Interviewer: The target is a YolD-like family protein from Staphylococcus: MPEQFERLHQYAVDQTKIERPILSEDQIHELNQQIHIAFQEQCPIRVRYFKGGWIQTIKMMPDKINYLDQVLIGINLKQQQQIKLSLLDIVQITLCRNAS

The starting nanobody, numbered sequentially along its chain: QVQLVESGGGSVQAGGSLRLSCAASGNIDSINAMGWFRQGPGKEREGVASIIRKSGTTYYTDSVKGRFTISQDNAKNTIYLQMNSLKPEDTAMYFCAGTDLLIFPGVRPGLFSYWGRGTQVTVSS

Structures and outcomes alike are computed here, so each verdict reflects a predicted interface and no measured affinity.

The first candidate makes two mutations in the binder's CDR3, L101→N and I103→L. How does it fare?

Designer: The pair is predicted to boost binding, and this becomes the template. N101 keeps leucine's contact with target N32 but gives up H29. L103 retains the backbone hydrogen bond to target N32 and still meets L31, while trading L87 for I35. Elsewhere, the binder's own N32 gains a hydrogen bond to target Y67. Neither mutation can be credited alone.

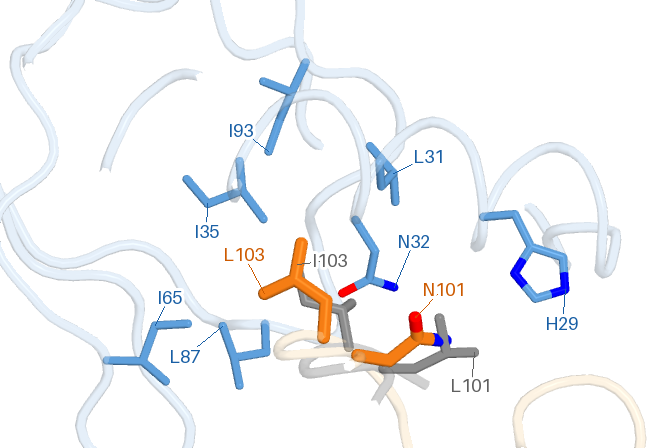
L101→N and I103→L near target H29, L31, N32 and I35, with old side chains in gray, new ones in orange and target residues in blue. Dashes in these pictures mark polar contacts in a single prediction; a bond that most other predictions lack is treated as absent in the text.

Interviewer: What about L102→V, between those positions?

Designer: That is a far poorer predicted binder. Leucine lies against target I35, H36 and F39, with backbone hydrogen bonds to target N32 and Y67. Valine settles against I65 and Y67 instead, keeping only the bond to N32. Shorter and branched nearer the backbone, it probably cannot reach along the helix as leucine does.

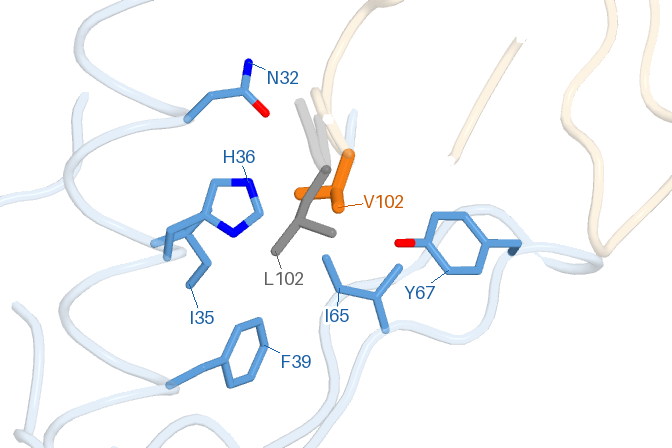
L102→V with target N32, I35, H36, F39, I65 and Y67.

Interviewer: And F104→G, also in CDR3?

Designer: It is predicted to be neutral, so the template stays. The ring contacts target L23, I28, L31, L87 and L88, whereas glycine only grazes Y67. The binder's hydrogen bond to target N32 from L103 disappears, and one from D100 appears. The contacts don't explain why losing so much hydrophobic surface costs so little.

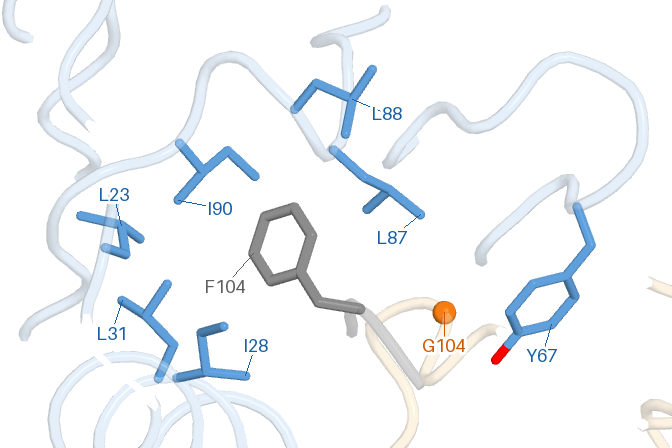
F104→G with target L23, I28, L31, Y67, L87 and L88.

Interviewer: Next comes K54→G in CDR2, together with L103→F.

Designer: The predicted effect is positive, and both mutations enter the template. K54 has no lasting target contact, and glycine only brushes Y67 and L68. F103 loses leucine's backbone hydrogen bond, but extends beyond target L31 and I35 to N32, L87, I90 and I93. A broad ring plausibly fills this largely hydrophobic patch better, though its contribution is not isolated.

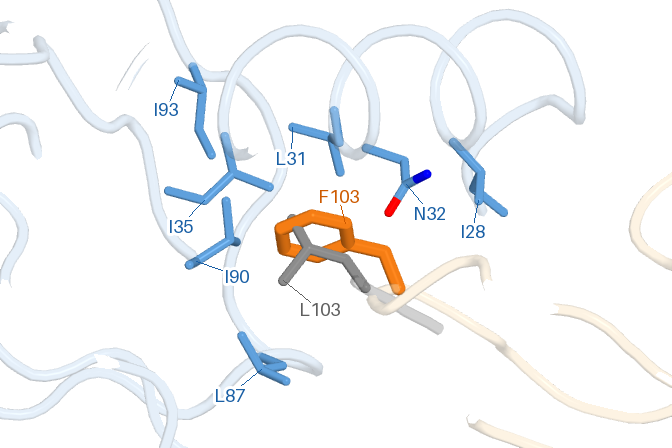
L103→F among target L31, N32, I35, L87, I90 and I93.

Interviewer: Suppose its neighbors both become tyrosine, L102→Y and F104→Y?

Designer: Together they are predicted to diminish binding greatly. Y102 keeps leucine's contacts and adds target I35 and I65. F104 hardly touches L88 in this template, while Y104 meets L23, I28, L31 and L88 and hydrogen-bonds to the target backbone at L88 and I90. These added contacts don't account for the decline, and either mutation could be responsible.

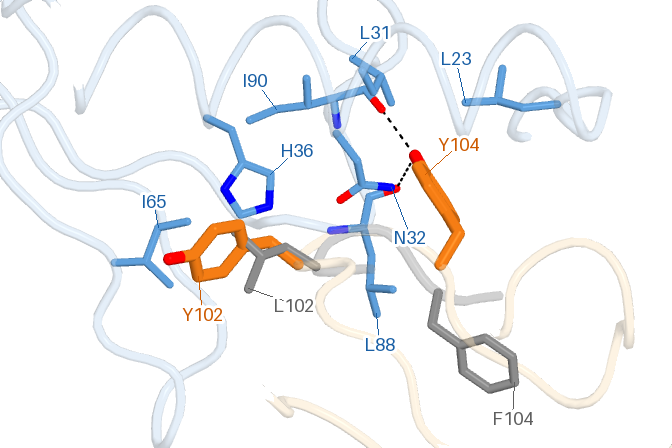
L102→Y and F104→Y with target L23, L31, N32, H36, I65, L88 and I90.

Interviewer: How about Y59→S in CDR2, combined with L102→V?

Designer: This candidate is predicted to be very harmful. Serine gives up only a faint contact with target L88. Valine keeps the backbone bond to target N32 but leaves H36 and Y67 for I35, I65 and L87. Since it fares badly alone on an earlier template, valine is the likelier cause.

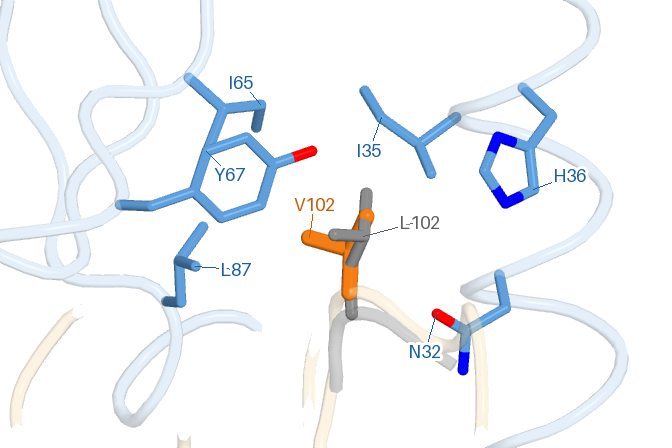
L102→V with target N32, I35, H36, I65, Y67 and L87.

Interviewer: What happens with N32→D in the binder's CDR1?

Designer: The predicted effect is strongly negative. The asparagine skims target Y67 and Q70, and aspartate skims only Y67. Binder I52 loses its contact with Q70, although D100 gains backbone hydrogen bonds to target N32 and H36. The two side chains are similar in shape, so the new negative charge may be the trouble.

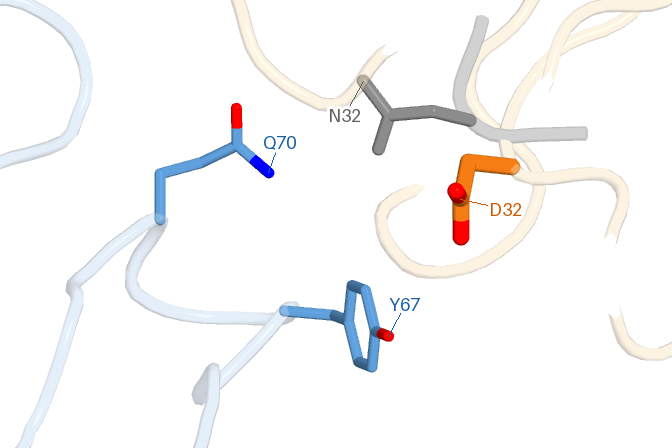
Binder N32→D beside target Y67 and Q70.

Interviewer: Back in CDR3, what does P105→A do?

Designer: It yields a better predicted binder, which becomes the template. Proline just reaches target I28 and alanine just reaches L88, so direct contact explains little. Binder R108, however, now rests against target E25. Removing proline's backbone constraint may let the loop settle more comfortably.

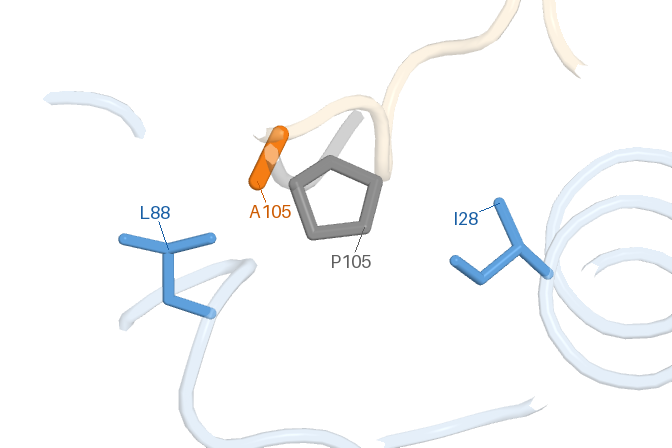
P105→A near target I28 and L88.

Interviewer: And G54→D in CDR2?

Designer: Predicted binding is greatly diminished. Where glycine brushes target Y67 and L68, aspartate presses against Y67, and binder R108 loses its contact with target E25. A carboxylate may be costly to shield from water beside an aromatic ring, or the loop may need glycine's flexibility.

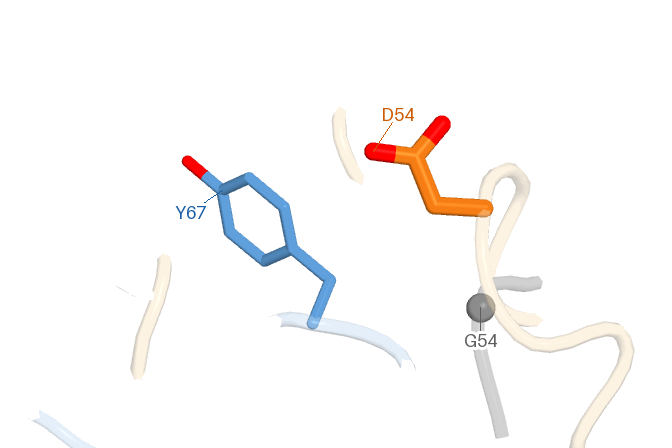
G54→D beside target Y67.

Interviewer: The next candidate pairs L102→Y with R108→N, both in CDR3.

Designer: That combination is predicted to be highly deleterious. Tyrosine adds target I35 and F39 to leucine's contacts. N108 stays against E25 but lacks arginine's hydrogen bond to the L23 backbone, perhaps because it is too short. The hydrogen bonds from binder N101 to target I28 and binder G110 to target H29 also vanish. The loop seems less well anchored, but the blame cannot be divided.

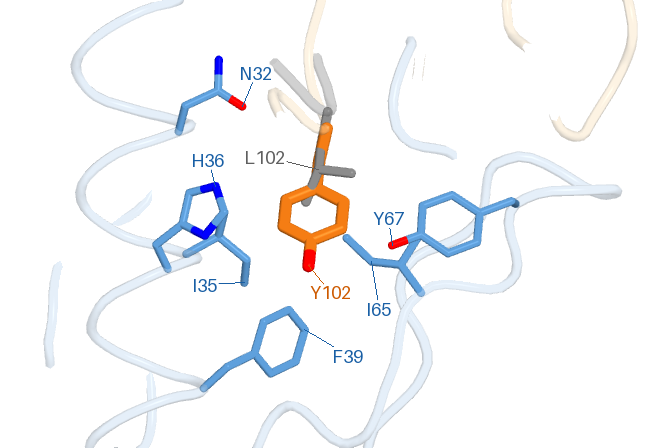
L102→Y with target N32, I35, H36, F39, I65 and Y67.

Interviewer: What about D100→T, earlier in that loop?

Designer: It is predicted to be harmful. Aspartate and threonine each make only glancing contact with target N32, and nothing else shifts, so the contacts offer no explanation.

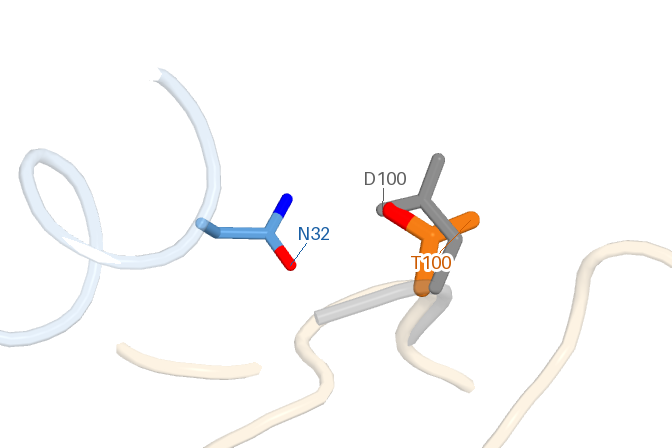
D100→T near target N32.

Interviewer: And tryptophan there, D100→W?

Designer: The predicted effect is negative too, although the ring lies against target N32 and H36, making more contact than aspartate. With both a small and a large replacement faring worse, aspartate may matter for the shape or charge of the loop itself.

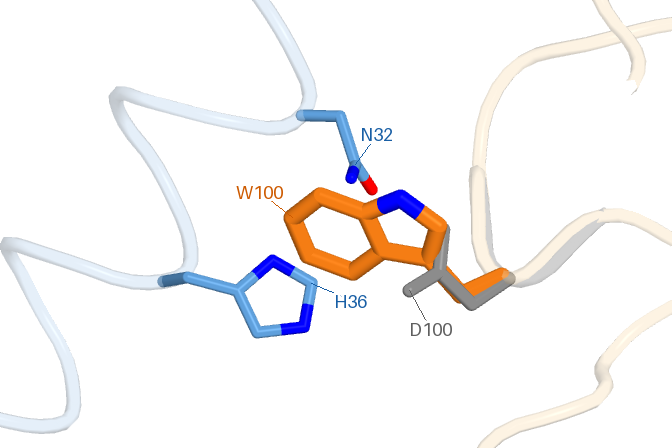
D100→W with target N32 and H36.

Interviewer: How does I52→P in CDR2 turn out?

Designer: It makes a much poorer predicted binder. Both residues only graze target Q70. Binder S55 gains hydrogen bonds to the target's L68 backbone, but binder N101 loses its bond to target I28. Proline restricts the backbone and lacks an amide hydrogen, so it may reshape CDR2 and shift how the nanobody sits.

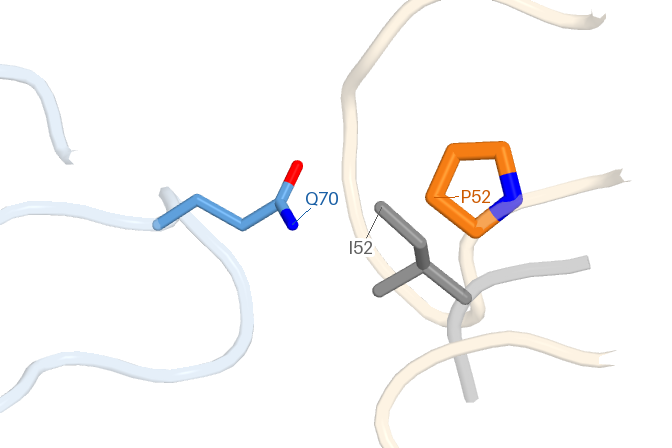
I52→P near target Q70.

Interviewer: What if the binder takes N32→K in CDR1 and N101→G in CDR3?

Designer: The two are predicted to diminish binding. Lysine leans on target Y67, which asparagine only skims. Glycine loses the hydrogen bond to the target's I28 backbone and most of the contact with target N32, and binder L102 moves from target H36 to I35. Losing the amide at 101 is a plausible cause, though lysine may contribute.

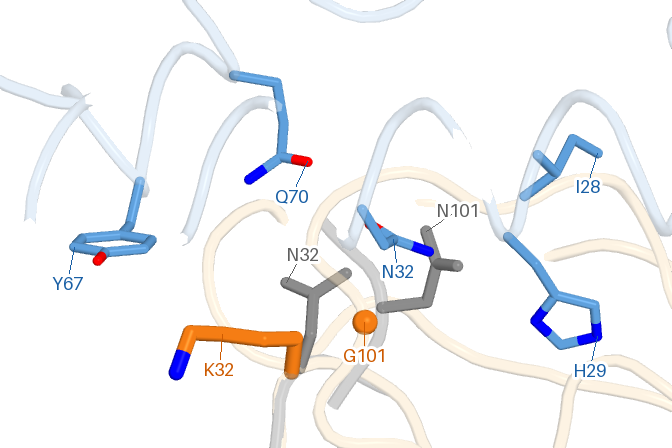
Binder N32→K and N101→G with target I28, H29, N32, Y67 and Q70.

Interviewer: And N101→D on its own?

Designer: That is predicted to be severely deleterious. Aspartate still contacts target N32 and now hydrogen-bonds to it, but the bond to the I28 backbone is gone. Asparagine can donate a hydrogen bond to a backbone carbonyl, which charged aspartate cannot, and that may be the difference. Binder R108's contact with target E25 and binder G110's bond to target H29 disappear as well.

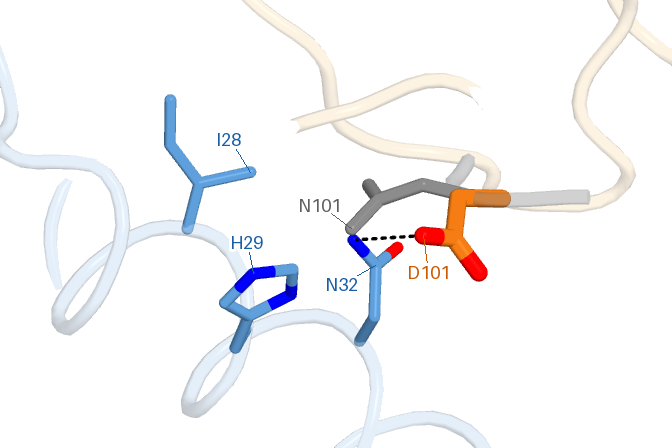
N101→D with target I28, H29 and N32.

Interviewer: Further along CDR3, what does G110→S do?

Designer: Its predicted effect is sharply negative. Glycine's backbone hydrogen-bonds to target H29, whereas serine bonds to E25 instead, and binder L111 comes against H29. Even a small side chain may disturb a close approach to the helix, or a backbone shape that glycine adopts easily.

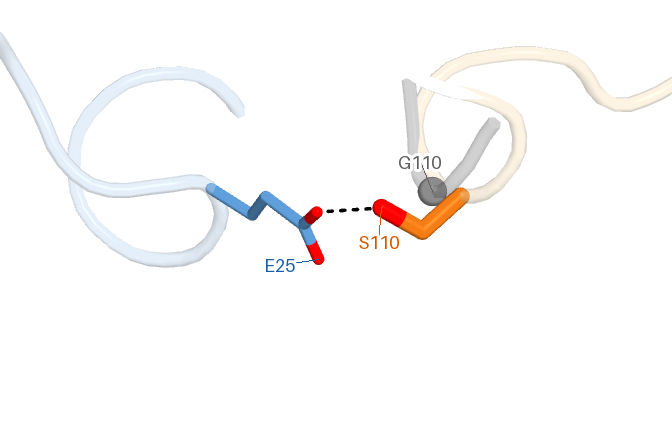
G110→S beside target E25.

Interviewer: Consider G54→K with F103→I, the starting residues at both positions.

Designer: The result is a far poorer predicted binder. Lysine finds no stable partner on the target. Isoleucine keeps target L31, I35 and L87 and forms a backbone bond to target N32, but no longer reaches I90 or I93. Binder N101 also loses its bond to target I28, and binder L102 leaves target I65 and Y67. This fits the idea that the ring fills the patch better, but position 54 changes too.

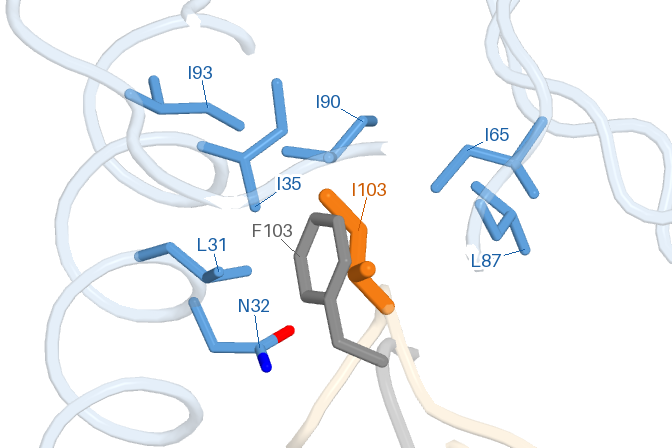
F103→I among target L31, N32, I35, L87, I90 and I93.

Interviewer: And F104→R together with G110→S?

Designer: They are predicted to diminish binding greatly. Where phenylalanine hardly touches target L88, arginine contacts L23 and L88 and hydrogen-bonds to the backbone at L88 and I90. Serine again swaps target H29 for E25, while binder N101 loses its bond to target I28 and binder F103 loses target I93. Serine alone causes a large predicted drop, so arginine's own effect is unclear.

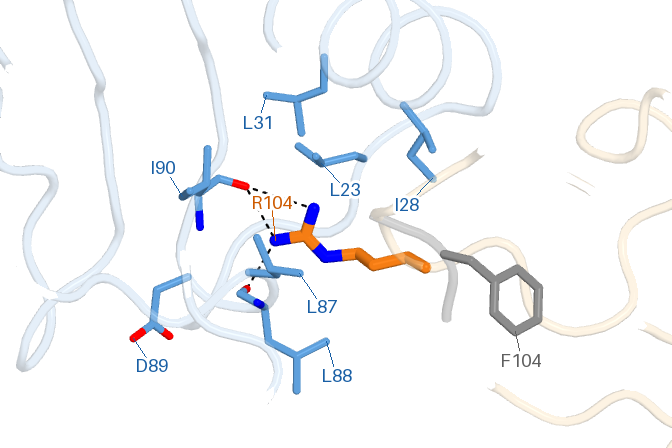
F104→R with target L23, I28, L31, L88 and I90.

Interviewer: Which design comes out best overall?

Designer: The template carrying K54→G, L101→N, I103→F and P105→A relative to the start. It is a far better predicted binder than the starting nanobody, and its interface is modelled with confidence.

Its sequence is: QVQLVESGGGSVQAGGSLRLSCAASGNIDSINAMGWFRQGPGKEREGVASIIRGSGTTYYTDSVKGRFTISQDNAKNTIYLQMNSLKPEDTAMYFCAGTDNLFFAGVRPGLFSYWGRGTQVTVSS

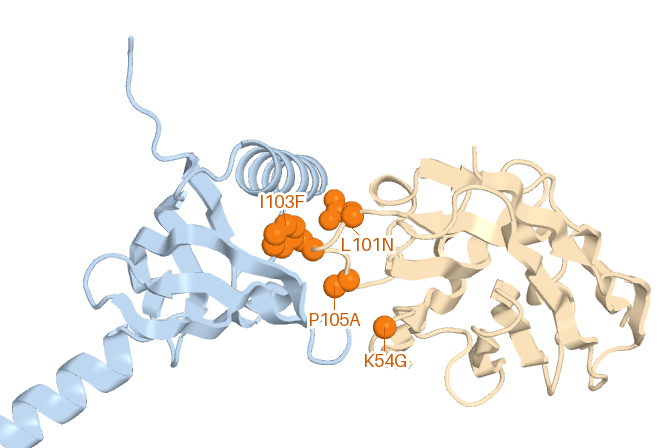
The final complex, with the target in pale blue, the binder in pale orange and side chains that differ from the start as orange spheres.

Interviewer: What does this target want from a binder?

Designer: The predictions favor a CDR3 that lies along the target helix from E25 to H36 and reaches the hydrophobic surface beside it. At binder position 103 they favor an aromatic ring against target L31, I35, L87, I90 and I93, though phenylalanine is only ever compared alongside a change at 54. Position 102 suits leucine, which contacts target H36, I65 and Y67 while its backbone bonds to target N32. Position 101 suits a neutral amide that can bond to the target's I28 backbone.

Further along, the favored design keeps a long arginine at 108 reaching the target's L23 backbone, glycine at 110 bonding to target H29, and leucine at 111 against target E25 and I28. At the margins, the predictions prefer alanine to proline at 105, and keep aspartate at 100 and glycine at 54.

They argue against aspartate at binder positions 32, 54 and 101, proline at 52, valine at 102, serine at 110, and threonine or tryptophan at 100. Tyrosine at 102 is suspect, though never seen alone. Extra contact is no guarantee of better predicted binding, so the safer course is to fill the hydrophobic patch while preserving the loop's hydrogen bonds to the target.